# Editing a nanobody against a Chloroflexota GIY-YIG domain protein

The starting design was a 124-residue nanobody aimed at a GIY-YIG domain-containing protein from unclassified Chloroflexota.

Target sequence: MQFFVYILLNPDNRFYIGQTSDLQLRLQRHNEGKVISTKSRRPWKLVYSEQFDTRSEAISRERQLKRLKSKKALQALVAQ

Starting nanobody: QVQLVESGGGLVQAGGSLRLSCAASGRTSSIGIMGWFRQAPGKEREFVAAIILSTGTTYYADSVKGRFTISRDNAKNTVYLQMNSLKPEDTAVYYCAATNIDDDEVEVDDFQYWGQGTQVTVSS

In silico complex, binder last:
Amino acid sequence: MQFFVYILLNPDNRFYIGQTSDLQLRLQRHNEGKVISTKSRRPWKLVYSEQFDTRSEAISRERQLKRLKSKKALQALVAQ
Amino acid sequence: QVQLVESGGGLVQAGGSLRLSCAASGRTSSIGIMGWFRQAPGKEREFVAAIILSTGTTYYADSVKGRFTISRDNAKNTVYLQMNSLKPEDTAVYYCAATNIDDDEVEVDDFQYWGQGTQVTVSS
């Protein structure tokens, strides 16, 4: 089973960082308004992801990315 | 083992205000997020507002943003929904809901504790 850390971008250039085992379904749920934190700023576009073999690796990476307080650092990561 | 009890519903004229309360009891220390949903006749239950209890971070549905305010009283294990500038389309049964999840990844389907509902009717 594979796990993903992902970054979404909205039209106002806001980023959202999350973790999931199903990128396509999770993106769909964000844009259907099922995720309460992202509902009001739809639509969202998947702009970055990383894949992991375990959930705990993905969660650690998600926390690391969320600790970045710099939009510039996230923009640089996404541009790769 | 969490019980949620709503109060404060009723009949109000359009443009008016109501304040709903939801008191939690039982294993309240495990609750991460409390919120409000509503269901109008013939419609699906929809998300209204939520608050992360540890941080006070709030979220709102687009249809209520700017008119409704969710707040918490930690000492009473209670959340409130202040509803201002009410419209007939706000007419619904309002449900308090809670989940043990305490972060911004929570989905509407993650809410596992529910109150009995309280009727809000907004007349024109």
């Amino acid at each position: 089973m594979q796990f993903f850390v992902y970054i979404l971008l909205n039209p106002d250039n806001r980023f959202y960082i999350g973790q999931t085992s199903d990128l396509q379904l999770r993106l769909q749920r964000h844009n259907e308004g099922k995720v309460i934190s992202t509902k009001s700023r739809r639509p969202w576009k998947l702009v970055y992801s990383e894949q992991f073999d375990t959930r705990s690796e993905a969660i650690s990476r998600e926390r690391q990315l969320k600790r970045l307080k710099s939009k510039k650092a996230l923009q640089a990561l996404v541009a790769q | 083992q969490v019980q949620l009890v709503e109060s404060g519903g009723g009949l109000v004229q359009a443009g008016g205000s109501l304040r709903l309360s939801c008191a939690a009891s039982g294993r309240t220390s495990s609750i991460g997020i409390m919120g409000w949903f509503r269901q109008a006749p013939g419609k699906e239950r929809e998300f209204v507002a939520a608050i992360i209890l540890s941080t006070g971070t709030t979220y709102y549905a687009d249809s209520v943003k700017g008119r409704f305010t969710i707040s918490r009283d930690n000492a009473k294990n209670t959340v409130y929904l202040q509803m201002n500038s009410l419209k007939p389309e706000d007419t619904a049964v309002y449900y308090c809901a809670a989940t043990n999840i305490d972060d911004d990844e929570v989905e509407v389907d993650d809410f596992q504790y529910w109150g009995q509902g309280t009727q809000v009717t907004v007349s024109s």

Residues are numbered sequentially along each chain, without an antibody numbering scheme. All structures and binding effects here were computed, and none was measured.

The nanobody's acidic CDR3 lay along the target loop running from Gly33 to Ser40. Binder Val106 and Val108 formed backbone hydrogen bonds with that loop, while Asp104, Glu105, Glu107 and Asp109 met the target's helical Arg26, Arg29 and Lys66. CDR2 Tyr59 and framework Phe47, Asp62 and Lys65 also touched the loop. Each step was compared with the reference, the best design up to that point.

## Step 1: E105P

Binder Glu105 hydrogen-bonded to the target's Gln19 backbone and, through its own backbone, to Arg26. It also paired with Lys66 and sat near like-charged Glu62. With proline, the design was predicted to bind much worse and had no reliable pose. Proline lacks a polar side chain and restricts the backbone, either of which could have disrupted this network.

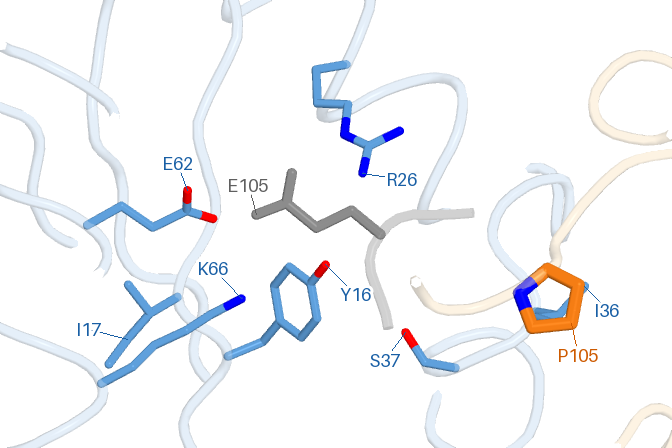
E105P overlaid on the earlier pose near target Arg26, Glu62 and Lys66, with the old side chain gray, the new one orange and target residues blue. Only one of the repeated predictions is pictured each time, with dashes for its possible hydrogen bonds; the discussion ignores those that don't recur across predictions.

## Step 2: E107D

Binder Glu107 formed salt bridges with target Arg26 and Arg29 and rested against Arg29, Lys34 and Val35. Shortening it was expected to hurt, and the placement became uncertain. Aspartate keeps the charge, so the missing methylene probably mattered for reaching both arginines.

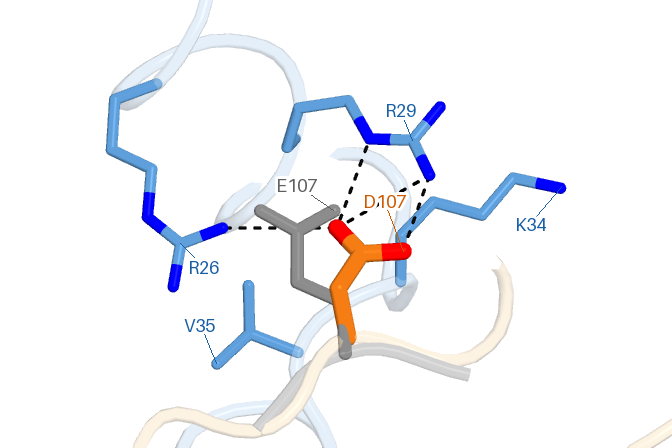
E107D beside target Arg26, Arg29, Lys34 and Val35.

## Step 3: D104S

The binder's Asp104 made backbone hydrogen bonds to target Tyr16 and Ser37, plus a salt bridge with Lys66. The serine variant was predicted to bind worse. It gave no dependable pose, and losing the charge opposite Lys66 was a plausible cause.

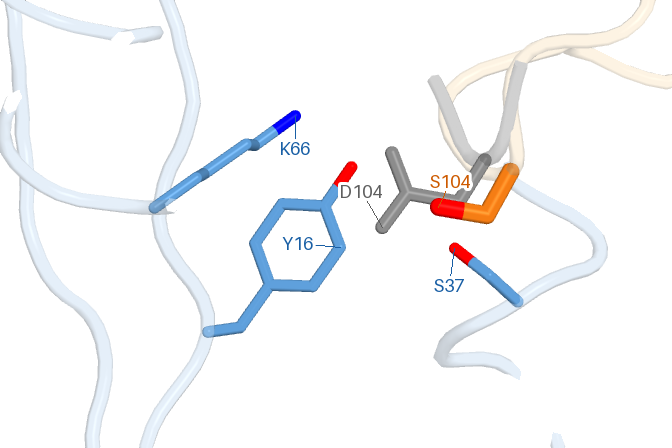
D104S with target Tyr16, Ser37 and Lys66.

## Step 4: V108Y

Binder Val108 lay against target Lys34, and their backbones shared a hydrogen bond. Tyrosine was predicted to bind much better, so this design became the reference.

Tyr108 kept both interactions and also reached target Ile36 and Lys39. Binder Phe111 gained contact with Ile36, while the Asp62 contact with target Ser40 and the Glu105 bridge to Lys66 disappeared. The broad ring probably helped by covering isoleucine and the hydrocarbon portions of both lysines.

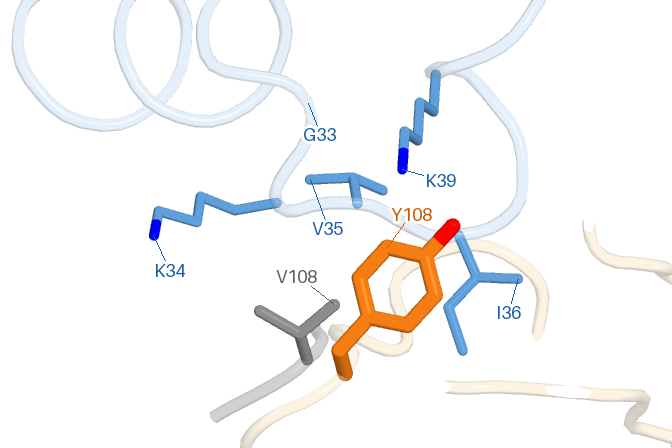
V108Y against target Lys34, Ile36 and Lys39.

## Step 5: E105D and E107N

Binder Glu105 now had a salt bridge with target Arg26 alongside its hydrogen bonds, and Glu107 still bridged Arg26 and Arg29. Replacing both was expected to hurt badly, and no convincing pose emerged. Two side chains were shortened and a charge removed, so the cause could not be isolated.

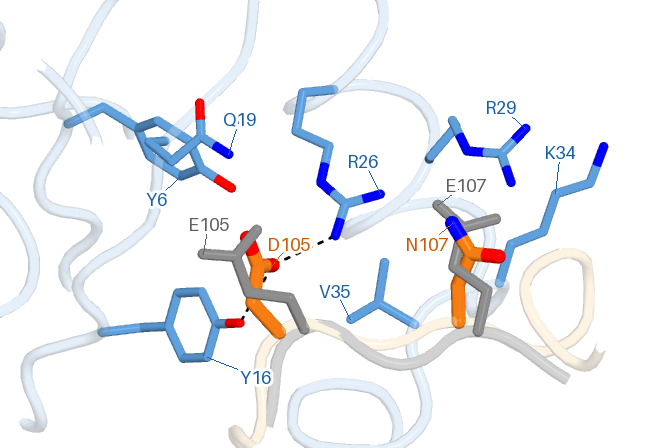
E105D and E107N near target Gln19, Arg26 and Arg29.

## Step 6: E105Q and Q112K

Binder Glu105 paired with target Arg26 but remained close to acidic Glu62, whereas Gln112 had no stable target contact. Together, the edits were expected to help, and both were carried forward.

Gln105 gave up the salt bridge, kept the hydrogen bonds to Gln19 and Arg26, and added one to Glu62. An amide can donate a hydrogen bond where a carboxylate would be repelled, which may explain the gain. Lys112 made no lasting contact, but its contribution was never tested separately.

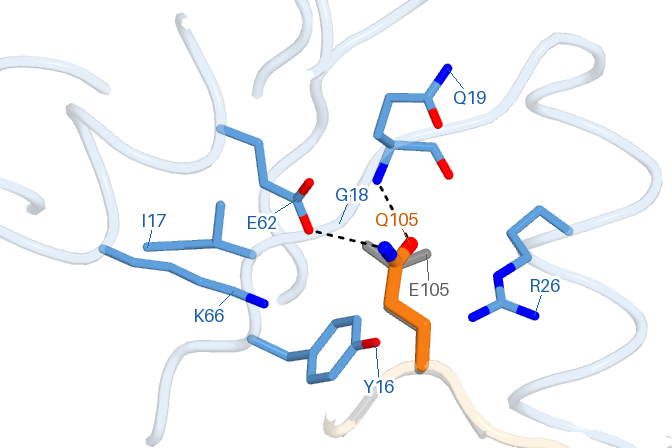
E105Q among target Gln19, Arg26, Glu62 and Lys66.

## Step 7: V106A

Binder Val106 met target Ile36 through both packing and a hydrogen bond between backbones. The alanine variant was predicted to bind better and became the reference.

Ala106 kept the hydrogen bond but lost the packing, and binder Phe47 also lost contact with Ile36. These contacts did not explain the gain, though a methyl group may have fitted more easily than a branched side chain.

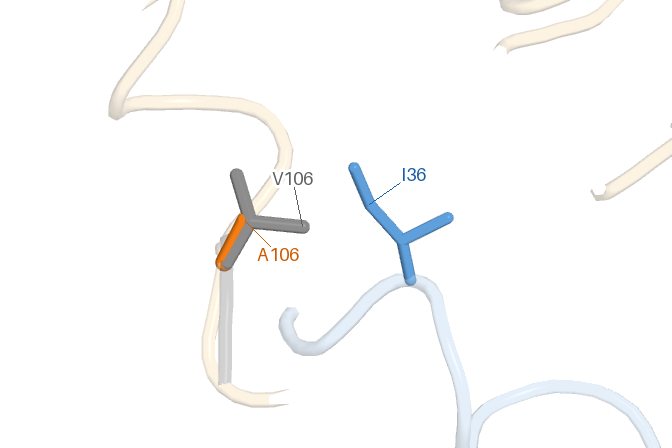
V106A next to target Ile36.

## Step 8: A106V and Y108E

Binder Ala106 bonded to the backbone of target Ile36, and Tyr108 covered Lys34, Ile36 and Lys39. Predicted binding was much worse with this pair.

Val106 packed against Ile36 again. Glu108 formed a salt bridge with Lys39 and still touched Ile36, but lost the Lys34 packing. Binder Phe47 and Asp62 regained contacts, while Asp104 lay near like-charged target Glu62. Reversing the alanine edit and removing the ring may both have contributed.

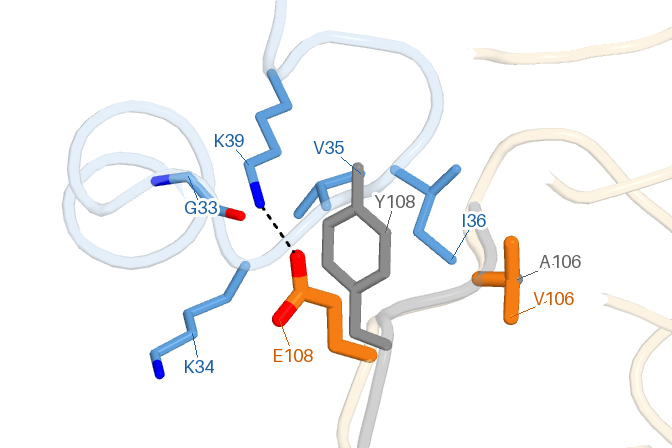
Y108E and A106V beside target Lys34, Ile36 and Lys39.

## Step 9: Y59F and D109K

Binder Tyr59 leaned on target Ile36 and Ser37, while Asp109 no longer held any steady contact. The combination was expected to hurt.

Phe59 kept the same packing, and binder Phe47 returned to Ile36. Lys109 pressed against target Arg29, bringing positive charges together. Repulsion was a likely cause, although losing the tyrosine hydroxyl could also have mattered.

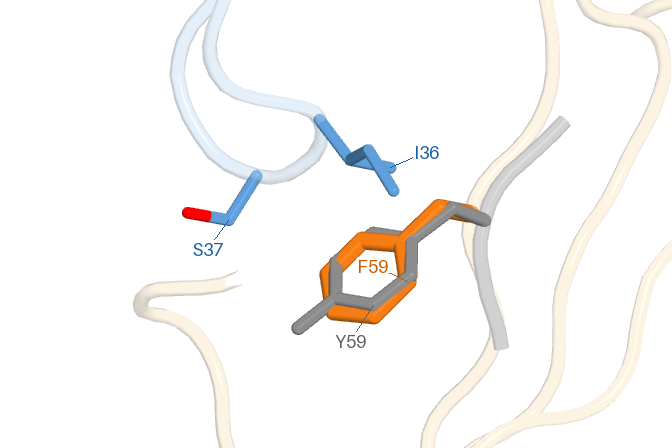
Y59F against target Ile36 and Ser37.

## Step 10: D104E and Y108H

Binder Asp104 made backbone hydrogen bonds to target Tyr16 and Ser37, packed against Tyr16 and paired with Lys66. Tyr108 spanned Lys34, Ile36 and Lys39. The double variant was predicted to bind far worse.

Glu104 lost only the Tyr16 hydrogen bond, His108 kept all of tyrosine's partners, and binder Phe47 and Asp62 regained contacts. Such modest differences hardly explained the drop. The longer acid, the smaller and more polar ring, or both may have fitted poorly.

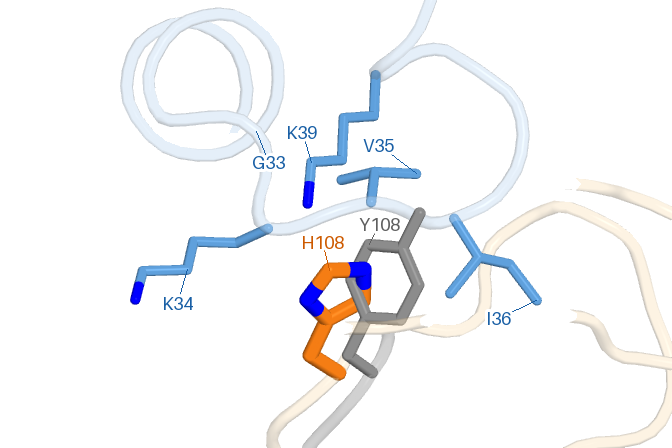
Y108H with target Lys34, Ile36 and Lys39.

## Step 11: Y59R

The ring of binder Tyr59 rested on target Ile36 and Ser37. Arginine was expected to hurt severely and left the binding mode unresolved. A flexible, positive side chain was probably a poor substitute for a flat ring beside this lysine-bearing loop.

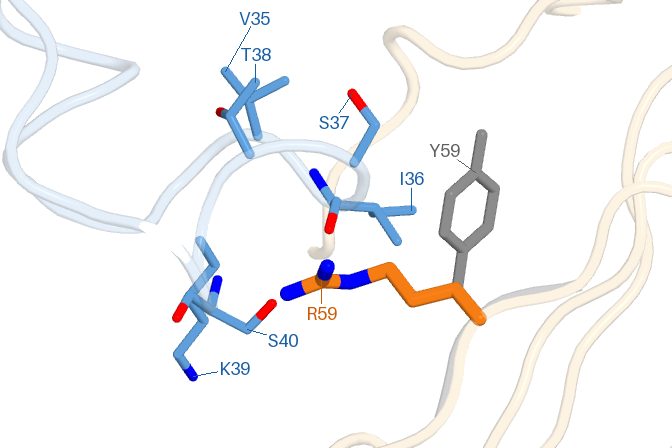
Y59R overlaid on the earlier pose near target Ile36, Ser37 and Lys39.

## Step 12: A106G

Binder Ala106 contacted the target only through its backbone bond to Ile36. Removing its methyl group gave a design predicted to bind much worse.

Gly106 kept that bond, but the pose shifted. Binder Asp104 lost its hydrogen bond and packing with target Tyr16, and Asp103 moved away from Glu62. Glycine's flexibility may have loosened the CDR3 shape that positioned its neighbours.

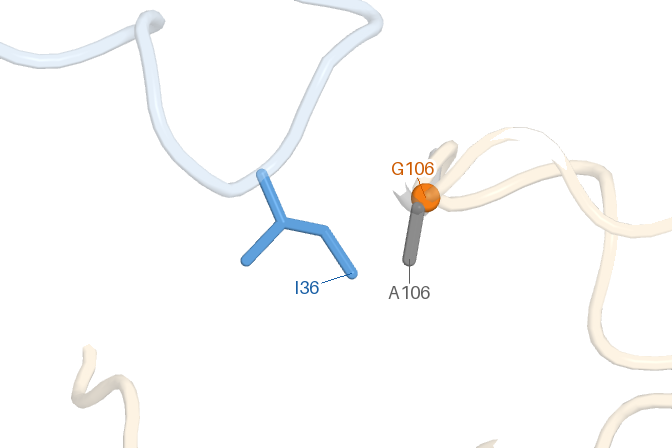
A106G beside target Ile36.

## Step 13: E107Q and F111Y

Binder Glu107 bridged target Arg26 and Arg29, and Phe111 touched Ile36. These edits were expected to hurt greatly, and the complex could not be modelled with confidence. Glutamine retains length but cannot form salt bridges, a plausible problem here, though the added hydroxyl at 111 was not ruled out.

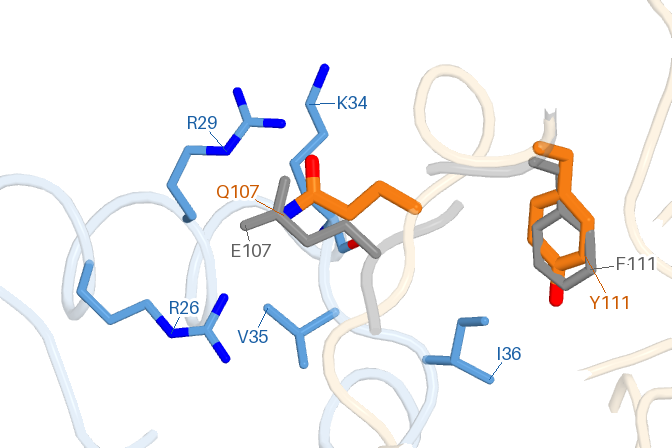
E107Q and F111Y overlaid on the earlier pose near target Arg26, Arg29 and Ile36.

## Step 14: D103T and Y108I

Binder Asp103 sat near like-charged target Glu62, while Tyr108 lay across Lys34, Ile36 and Lys39. The resulting design was predicted to bind worse.

Thr103 removed the charge clash and made no stable contact. Ile108 touched only Lys34, although binder Phe47 reached Ile36 and Lys39, and Asp62 reached Ser40. Reduced coverage from position 108 may have outweighed any relief at 103.

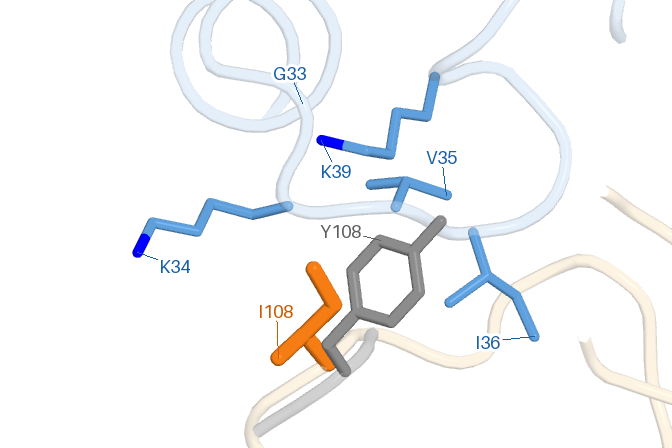
Y108I near target Lys34, Ile36 and Lys39.

## Step 15: Y108R and F111V

Binder Tyr108 and Phe111 both packed against target Ile36, with Tyr108 also touching Lys34 and Lys39. Replacing both rings was expected to hurt considerably, and no trustworthy pose was found. Arginine would add positive charge between two lysines and valine would cover less of Ile36, so either could have been responsible.

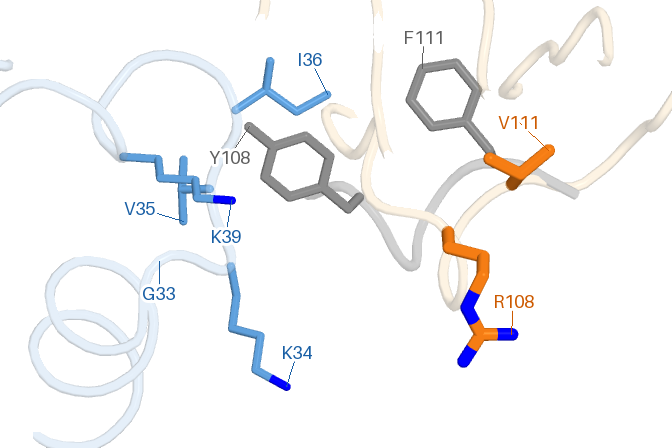
Y108R and F111V overlaid on the earlier pose near target Lys34, Ile36 and Lys39.

## Step 16: Y108D

Binder Tyr108 still bonded to the backbone of target Lys34 and covered Lys34, Ile36 and Lys39. With aspartate as the only edit, the nanobody was predicted to bind worse.

Asp108 kept the backbone bond and formed a salt bridge with Lys39, but lost all its packing. Binder Ile33 and Phe47 picked up contacts with the target loop. This suggested that aromatic coverage was worth more here than a charge pair.

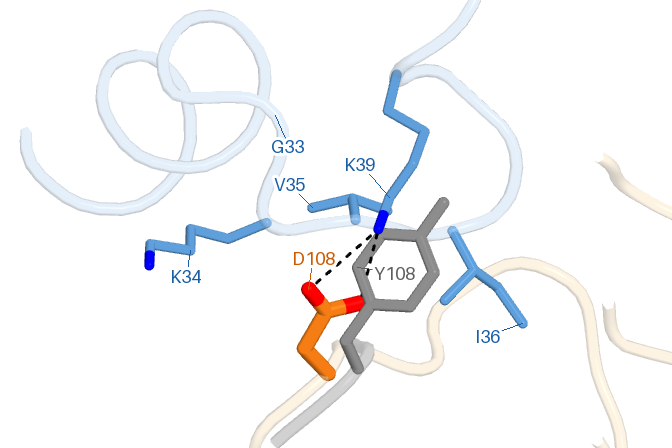
Y108D beside target Lys34, Ile36 and Lys39.

## Step 17: A106K

Binder Ala106 held target Ile36 backbone to backbone. Lysine was expected to hurt substantially, and the placement was again unreliable. A long, positive side chain probably suited neither the available space nor this basic target surface.

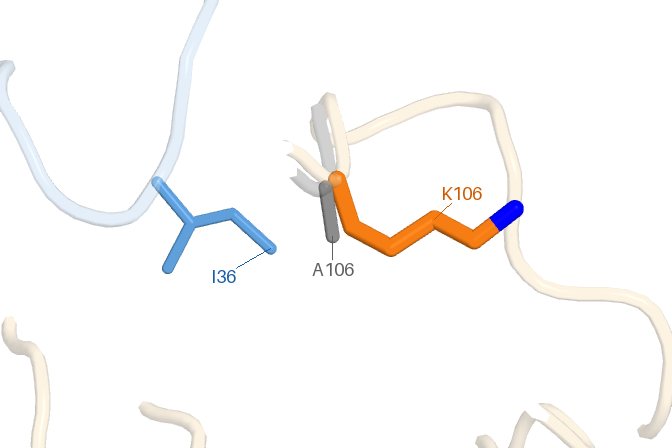
A106K near target Ile36.

## Step 18: E107P

Binder Glu107 paired with target Arg26 and Arg29 and packed against Arg29, Lys34 and Val35. The proline variant was predicted to bind far worse, with no credible pose. Proline cannot make those salt bridges and may also have distorted the backbone between the hydrogen bonds at 106 and 108.

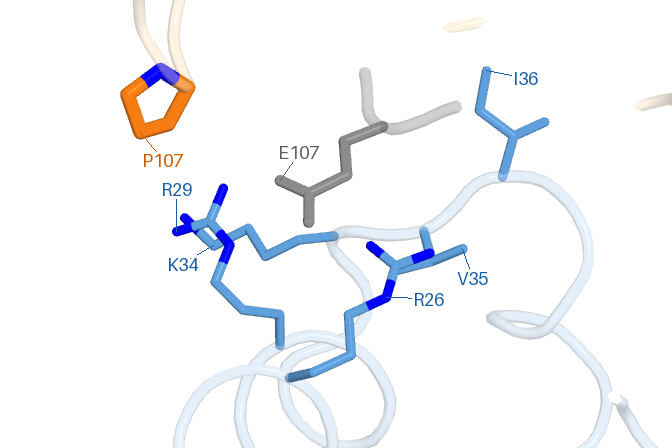
E107P overlaid on the earlier pose near target Arg26, Arg29, Lys34 and Val35.

## What the target wants from a binder

The best design came from step 7 and carried V108Y, E105Q, Q112K and V106A. It was predicted to bind much better than the start, with a confidently modelled interface.

Final nanobody: QVQLVESGGGLVQAGGSLRLSCAASGRTSSIGIMGWFRQAPGKEREFVAAIILSTGTTYYADSVKGRFTISRDNAKNTVYLQMNSLKPEDTAVYYCAATNIDDDQAEYDDFKYWGQGTQVTVSS

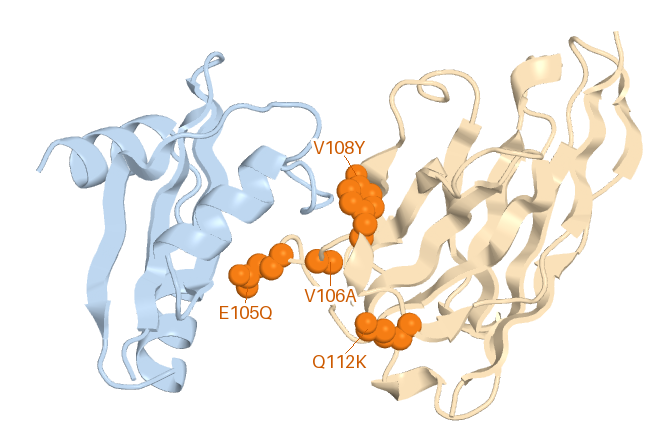
The final complex, with the target pale blue, the binder pale orange and side chains that differ from the start as orange spheres.

The predictions favored a CDR3 that paired its backbone with target Lys34 and Ile36, with binder positions 104 to 108 carrying most of the interface. They favored aspartate at 104 facing Lys66, and glutamate at 107, with the charge and reach for Arg26 and Arg29. Neutral glutamine appeared to suit 105 beside Glu62, although it arrived together with Lys112. Position 106 did best with alanine, small but less flexible than glycine. Tyrosine at 108 gave the clearest predicted gain, covering Lys34, Ile36 and Lys39, while binder Tyr59 and Phe111 added further rings around Ile36.

The predictions argued against proline at 105 or 107, shortening or neutralizing Glu107, and trading aromatic packing for a salt bridge. Designs with new positive charges near the target's basic residues also fared poorly, though some carried a second edit.